Substitutions in a minibinder against Mycoplasma genitalium dihydrofolate reductase

The target was dihydrofolate reductase from Mycoplasma genitalium.

Target sequence: MLIAIWAMTQEGLIGNNNTLPWMIKQELAHFKKTTLFQALLMGRKTYESLPKVFEKRTIFLLSKDQNYRFEEKGSEVKVINDFWPLIKSYQANKEKDLFICGGKSVYEQTINECDQLIVSIIKKKYKGDQFLKVDLSKFVLNEVVEFEEFNVNYYRKKQQ

Starting binder sequence: MTLAEINTERLRRVVRAIGSRELADAFDRVLRAKAIEKRGLTLTKRQERQDRRDVQMLYEAALANGFTQAEYIEDLIG

Predicted complex (target, then binder):
């Protein structure tokens, strides 16, 4: 399955100057727990923002720079320059999950191909320069898990 | 000295250079909260709310003074 995971404010804010506007321990823990032992697709800037120790995942790192040298974080990393063959592979194999972890351009191109969305909604307002506008009309809200500073909304794709 | 200890000392120097008592108190509280949790103890609800405010304040100060997000996460919140 294809699963997109991200956090945003109610206004859709996802970033500021290639960093999160917020630092919320429980939301970071949710991301770590949900992605443990999983295959992840992410852009270079998202990878660079991860903790310096980030183990036990398979990371497909999107980069057009063939000479990009990434910092080792303890997970297997496979550098790719095109994510479409990877996405089609995971669409064809329902026994495995691929987690789409951003950034903005990757989400915008891939959300409509996702089977599920896992979306943290940050309760406080923040200032920033990166917003994600998504059309959720093809998805059904399945579950909400409440936290003090955010809620996690689980969506699945509508049948039909 | 570990990388985490080096970056904690780096943030301490930033906090001292800024000279804000509020920020210095936030830094000390974050370190105490981390020590409590490292011992397997649970913060009270009041301590948790304070820690959330302190973590955010220090994060903003760290980024403004040359820290990356990854450096802050590794060293102060694990």
């Amino acid at each position: 399955m294809l699963i997109a995971i991200w956090a945003m404010t109610q206004e859709g804010l996802i970033g500021n100057n290639n960093t999160l506007p917020w630092m919320i321990k429980q939301e970071l823990a949710h991301f770590k727990k949900t992605t443990l032992f999983q295959a992840l697709l992410m852009g270079r800037k998202t990878y660079e923002s991860l903790p310096k120790v980030f183990e036990k995942r398979t990371i497909f790192l999107l980069s057009k720079d063939q000479n990009y040298r990434f910092e080792e974080k303890g997970s297997e990393v496979k550098v790719i320059n095109d994510f479409w063959p990877l996405i089609k592979s995971y669409q064809a194999n329902k026994e495995k999950d691929l987690f789409i972890c951003g950034g903005k351009s990757v989400y915008e191109q891939t959300i409509n191909e996702c089977d599920q969305l896992i979306v943290s909604i940050i309760k406080k307002k923040y200032k920033g320069d990166q917003f994600l506008k998504v059309d959720l009309s093809k998805f059904v809200l399945n579950e909400v898990v409440e936290f003090e500073e955010f809620n996690v909304n689980y969506y699945r794709k509508k049948q039909q | 000295m570990t990388l985490a200890e080096i970056n904690t000392e780096r943030l301490r120097r930033v906090v001292r250079a800024i000279g804000s008592r509020e920020l210095a108190d936030a830094f000390d509280r974050v370190l105490r909260a981390k020590a409590i949790e490292k011992r397997g103890l649970t913060l009270t609800k009041r301590q948790e709310r304070q820690d959330r405010r302190d973590v955010q304040m220090l994060y903003e100060a760290a980024l403004a003074n040359g820290f990356t997000q990854a450096e802050y996460i590794e060293d102060l919140i694990g």

All structures and changes in binding described here came from computation, not from measurement.

1. The starting binder served as the reference for Arg52→Tyr/Tyr59→Leu/Ile73→Glu. Its Arg52 had formed a salt bridge with target Glu149, Tyr59 had hydrogen-bonded to the backbone of target Leu20, and both Tyr59 and Ile73 had rested against target Met23. Predicted engagement of the target by this variant waned sharply. No reliable bound arrangement emerged. Placing a charge among nonpolar residues may have hurt, but the three substitutions could not be judged separately.

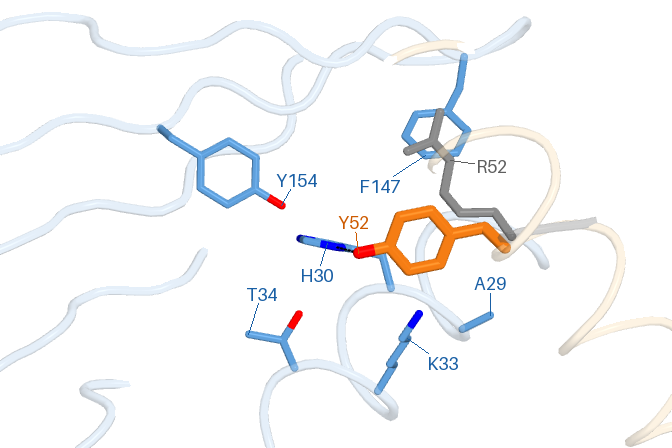
Arg52→Tyr near target His30, Lys33 and Phe147, with the reference overlaid on the variant's pose, the old side chain gray, the new one orange and target residues blue. These views use one predicted model apiece and draw its polar contacts as dashes; some don't hold up in repeat predictions, and the text doesn't count them.

2. Glu74→Tyr replaced a binder residue that lay against target Lys52. Carrying it, the design was predicted to be a weaker binder than the reference. The tyrosine met target Lys25 instead, the binder shifted, and its Arg52 lost the salt bridge to target Glu149. A bulky ring probably suited the space beside target Lys52 less well than an acidic side chain did.

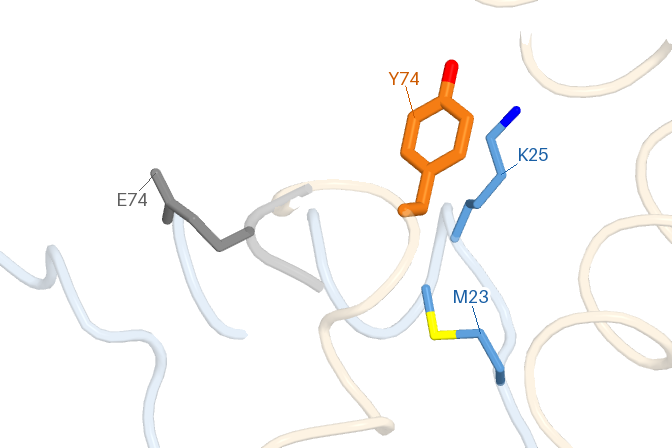
Glu74→Tyr with target Met23 and Lys25, the reference overlaid on the variant's pose.

3. In Glu37→Asp/Glu74→Met, the first glutamate had only grazed target Lys25, while the second had leaned on target Lys52. For modelled binding, the pair was strongly detrimental. Asp37 made no lasting contact, and Met74 settled against target Met23 and Pro51. The binder moved, and its Gln56 and Gln69 lost hydrogen bonds to the target backbone, suggesting that the new nonpolar contact came at the expense of more useful polar ones.

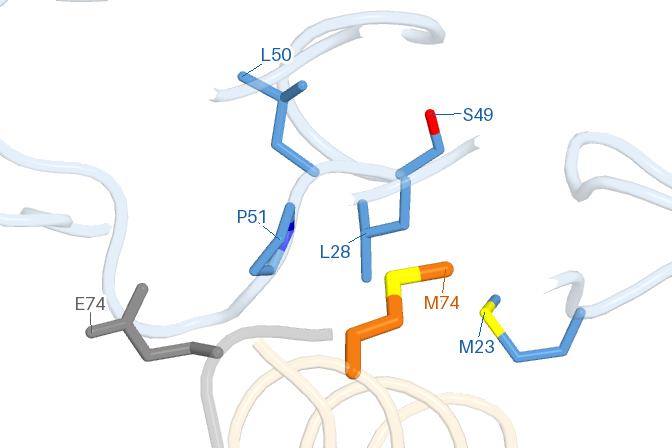
Glu74→Met with target Met23, Leu28 and Pro51, the reference superimposed on the variant's pose.

4. Tyr59→Ser/Glu71→Trp altered two binder helices. Tyr59 had covered target Trp22 and Met23 and bonded to the Leu20 backbone, whereas Glu71 had scarcely reached target Lys52. Introducing the pair greatly lowered predicted affinity. The binder could not be placed with confidence. Serine keeps a hydroxyl but lacks tyrosine's reach and flat surface, a plausible cause, although the tryptophan may also have contributed.

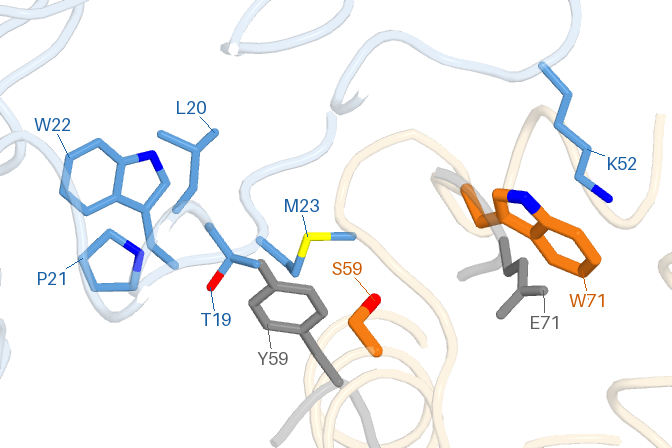
Tyr59→Ser/Glu71→Trp with target Leu20, Trp22, Met23 and Lys52.

5. Asp51→Tyr/Gln56→Trp put aromatic rings at two polar binder positions. Asp51 had paired with target Lys25, and Gln56 had hydrogen-bonded to the backbone of target Pro21 and Met23. The binder bearing both was expected to engage the target far less tightly than the reference. Its placement was too uncertain to reveal new contacts, but neither ring seemed likely to reproduce the original polar interactions.

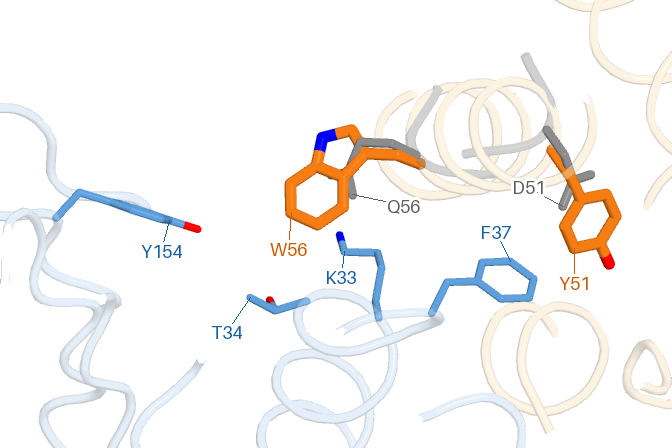
Asp51→Tyr/Gln56→Trp with target Lys33, Phe37 and Tyr154, the reference overlaid on the variant's pose.

6. Gln69→Leu changed a binder residue that touched target Thr19 and Leu20 and hydrogen-bonded to the target backbone at Leu20 and Ser49. Computed engagement of the target fell steeply. No dependable complex was found. Leucine is roughly as large as glutamine but its side chain cannot form hydrogen bonds, so the amide probably helped to fix the binder in place.

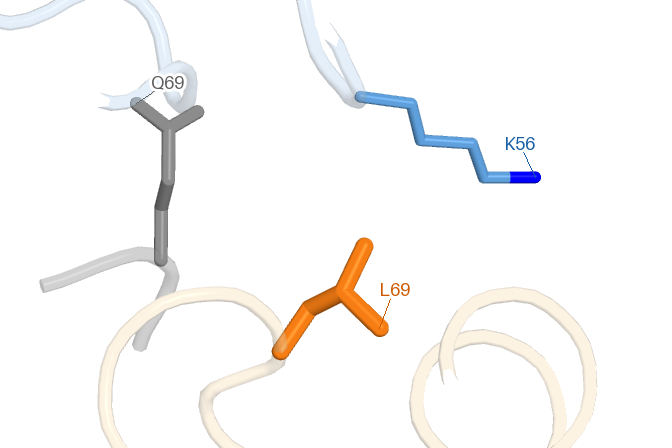
Gln69→Leu with target Lys56, the reference superimposed on the variant's pose.

7. Tyr59→Trp/Glu74→Asp/Ile77→Leu involved binder residues that had contacted, respectively, the target's Leu20 to Met23 stretch, its Lys52, and its Met23, Lys25 and Leu28. With these substitutions, the design was predicted to bind about as well as the reference, which was retained. Trp59 kept the backbone bond to target Leu20 and Asp74 added one to target Lys52. However, Leu77 missed target Leu28, and binder Gln69 lost its bond to target Ser49. Gains and losses may have cancelled.

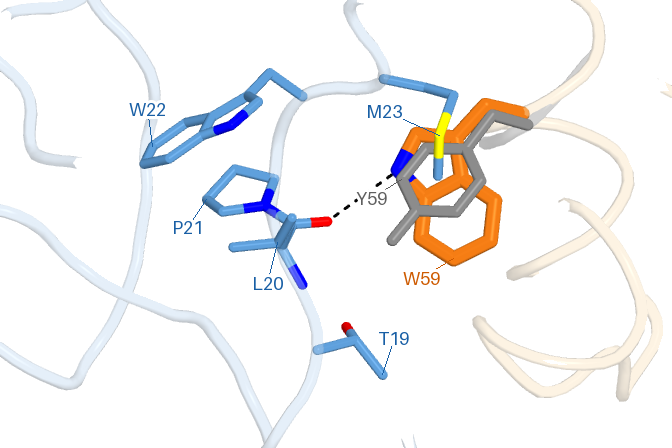
Tyr59→Trp beside the target loop from Thr19 to Met23.

8. In Val55→Leu/Glu74→Val, the binder's original valine had sat against target Met23 and its glutamate against target Lys52. As far as predicted binding went, the combination was highly detrimental. Leu55 left Met23 and merely brushed target Lys25, while Val74 still touched Lys52. Lost nonpolar packing and the removal of a negative charge near the lysine could each have played a part.

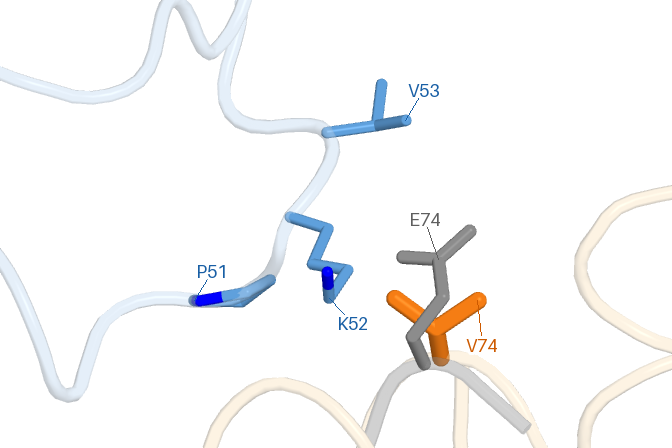
Glu74→Val beside target Pro51, Lys52 and Val53.

9. Val55→Tyr changed only the binder valine that rested on target Met23. Introducing it lowered the computed affinity. The ring lay against target Lys25 instead, and a new salt bridge from binder Glu71 to target Lys52 was apparently not enough to compensate. This suggested that the useful role of position 55 was to cover Met23.

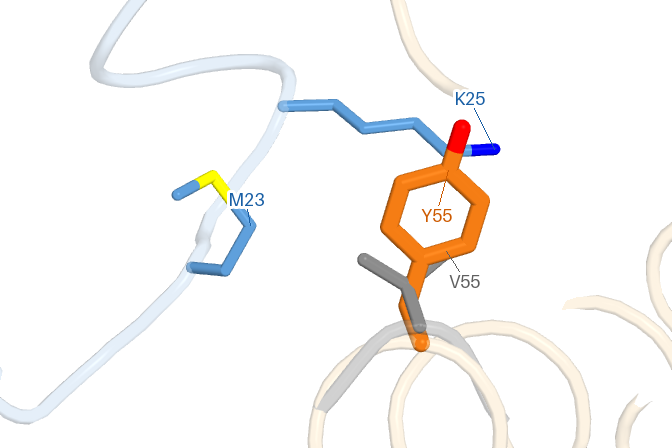
Val55→Tyr beside target Met23 and Lys25.

10. Gln56→Met exchanged the binder amide that bonded to the backbone of target Pro21 and Met23 and lay against Trp22. The binder bearing it engaged the target much less tightly than the reference in the prediction. No trustworthy pose resulted. Because methionine is similar to glutamine in length, the missing hydrogen bonds were a likelier cause than size.

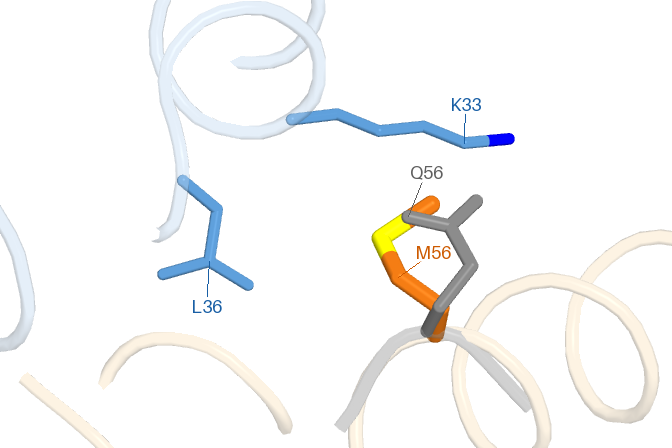
Gln56→Met with target Lys33 and Leu36, the reference overlaid on the variant's pose.

11. Arg52→Asn replaced the binder arginine that lay along target Glu148 and formed a salt bridge with Glu149. Predicted engagement of the target intensified, and this variant became the reference. Asn52 hydrogen-bonded to target Glu149, and binder Glu48, a helical turn away, gained a hydrogen bond to target Gln26. The shorter side chain may have let this part of the helix sit more comfortably, outweighing the lost charge pair.

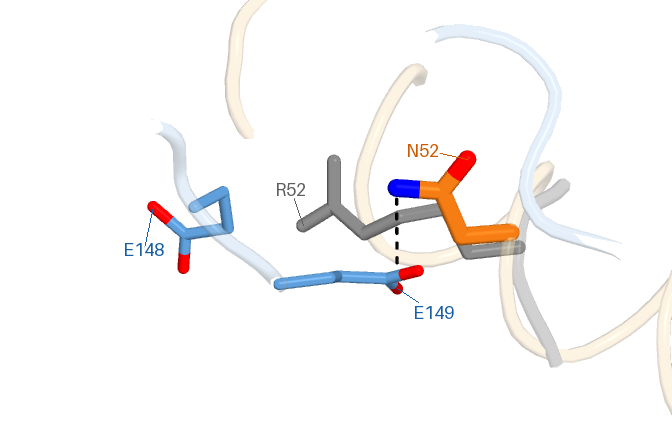
Arg52→Asn beside target Glu148 and Glu149.

12. Gln56→Pro, made on the new reference, returned to the binder glutamine that held the backbone of target Pro21 and Met23. Carrying proline, the design was expected to be a far weaker binder. Pro56 made only glancing contact with Met23, and binder Tyr59 came away from target Trp22. Proline cannot supply the amide's hydrogen bonds and may also have distorted the helix.

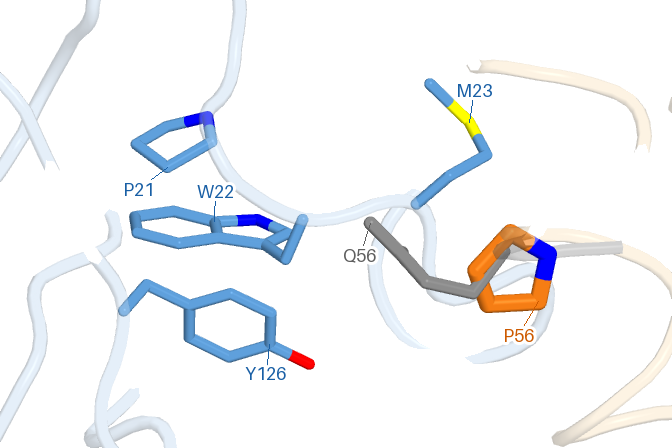
Gln56→Pro with target Pro21, Trp22, Met23 and Tyr126.

13. Val55→Ile/Tyr72→Phe/Ile77→Met came next. In the reference, binder Val55 and Tyr72 touched target Met23, while Ile77 now only skimmed target Leu28. For computed binding, the set was slightly beneficial, and all three substitutions were carried forward. Ile55 kept target Met23 and added Lys25, Phe72 stayed on Met23, and Met77 spanned target Met23, Lys25 and Leu28. Fuller nonpolar coverage probably helped, though no single substitution could be credited.

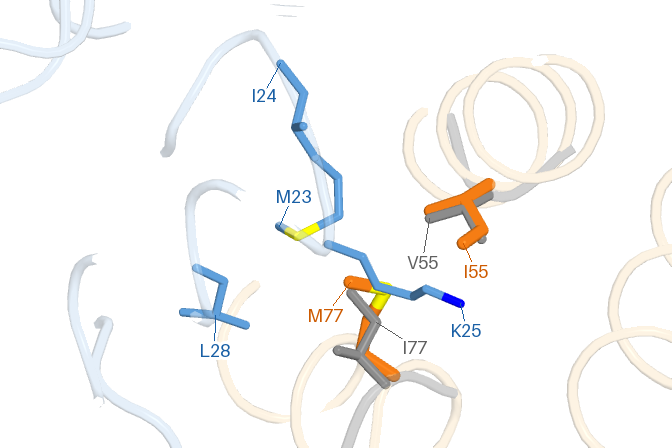
Val55→Ile/Ile77→Met with target Met23, Lys25 and Leu28.

14. Asn52→Asp/Arg53→Glu/Glu74→Asp made the binder more acidic. In the current reference, Asn52 bonded to target Gln26 and touched Glu149, Arg53 had no consistent partner on the target, and Glu74 lay against target Lys52. Introducing the three left predicted affinity about the same, so the reference stood. Asp74 added contact with target Pro51 and a bond to the Lys52 backbone, but Asp52 sat near the negative charge of target Glu149. That repulsion may have offset the added contacts.

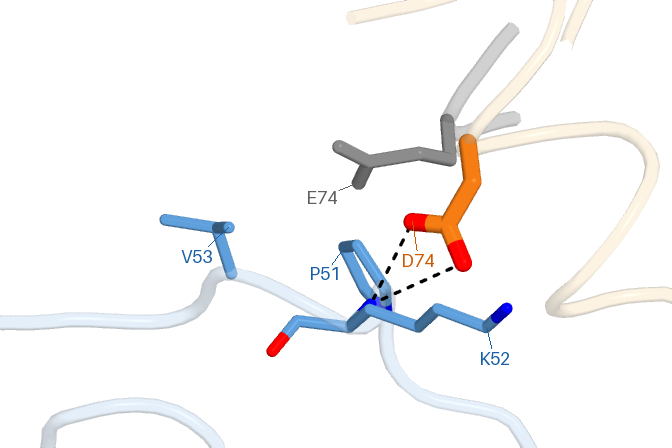
Glu74→Asp beside target Pro51, Lys52 and Val53.

15. Arg21→Thr/Glu74→Asp changed a binder arginine with no stable target contact and the glutamate beside target Lys52. The binder bearing both was modelled as engaging the target slightly more tightly, and it became the reference. Thr21 likewise found no steady partner, while Asp74 again met target Pro51 and Lys52 and bonded to the latter's backbone. The shorter acid was the likelier contributor, although it was never tested alone.

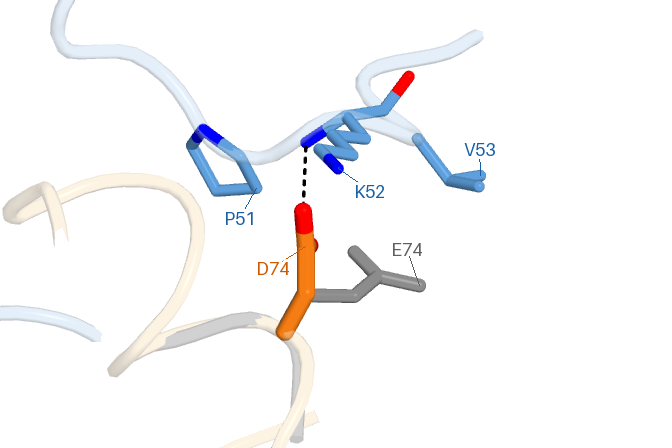
Glu74→Asp with the target loop from Pro51 to Val53.

16. In Ile55→Met/Ala70→His, the binder isoleucine had covered target Met23 and Lys25, and the alanine had sat against target Ser49. Engagement of the target by this variant was predicted to wane. Met55 hardly reached Met23, and His70 hydrogen-bonded to the backbone of target Glu48. Reduced packing on Met23 was a plausible cause, as with leucine and tyrosine at position 55, though the larger histidine could have shared responsibility.

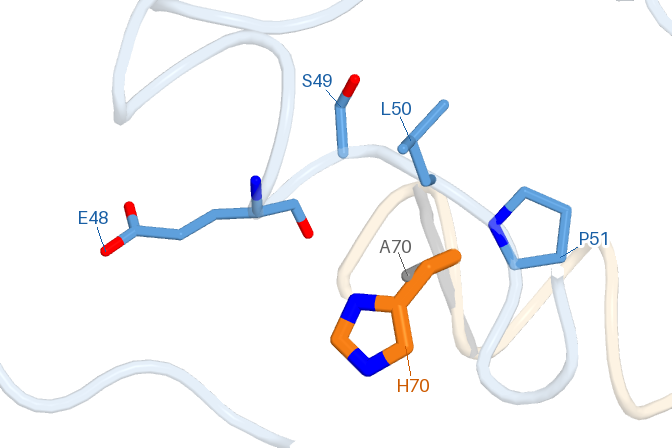
Ala70→His with target Glu48, Ser49, Leu50 and Pro51.

17. Arg49→Glu/Ala70→Ser replaced a binder arginine that by now formed a salt bridge with target Glu148, along with the alanine on target Ser49. Carrying both, the design was probably a weaker binder than the reference, though the prediction left some doubt, and it was not kept. Ser70 bonded to the backbone of target Leu50 and Lys52, while binder Glu49 faced the like charge of target Glu148. Turning attraction into repulsion may have cost more than the new bonds returned.

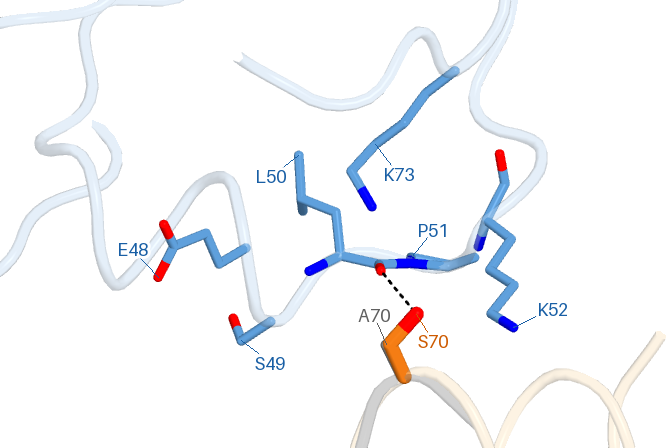
Ala70→Ser with target Ser49, Leu50, Pro51 and Lys52.

The best design overall was variant 15, which carried Arg21→Thr/Arg52→Asn/Val55→Ile/Tyr72→Phe/Glu74→Asp/Ile77→Met and was predicted to bind far better than the starting binder.

Final binder sequence: MTLAEINTERLRRVVRAIGSTELADAFDRVLRAKAIEKRGLTLTKRQERQDNRDIQMLYEAALANGFTQAEFIDDLMG

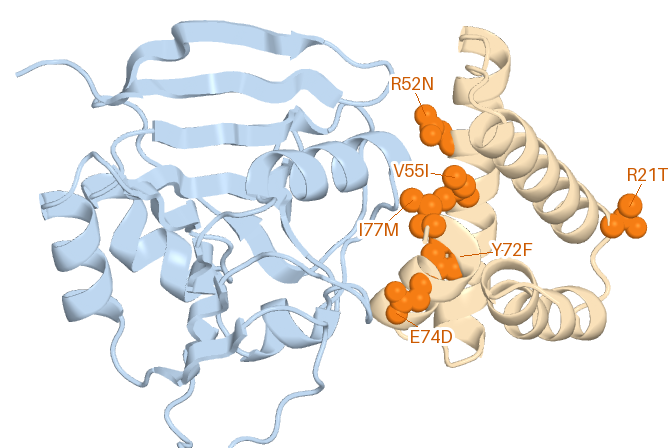
The whole final complex, with the target pale blue, the binder pale orange and the side chains that differ from the start as orange spheres.

The predictions favored a binder that offered hydrogen bonds to the backbone of the target loop from Thr19 to Met23. Binder Gln56 and Gln69 had the clearest support, since every single substitution tried at either was very costly. Position 59 appeared to need an aromatic side chain able to donate a hydrogen bond, with tyrosine retained and tryptophan tolerated in one combination.

Around target Met23, Lys25 and Leu28, the predictions favored nonpolar packing from binder Ile55, Phe72, Ile73 and Met77. Shape seemed to count for more than size at position 55, where the beta-branched valine and isoleucine stayed on Met23 while leucine, tyrosine and methionine largely lost it.

Beyond this patch, the favored design placed a short acid, Asp74, by target Pro51 and Lys52, and a small residue, Ala70, against target Ser49. Binder Glu37 and Asp51 paired with target Lys25, binder Glu48 bonded to target Gln26, and binder Arg49 and the neutral Asn52 faced target Glu148 and Glu149. Many of these preferences rested on combined substitutions or on contacts alone. The predictions argued most firmly against replacing the two backbone-binding glutamines, and more tentatively against aromatic or nonpolar residues at position 74, a charge at position 73, and acids facing the target's Glu148 and Glu149.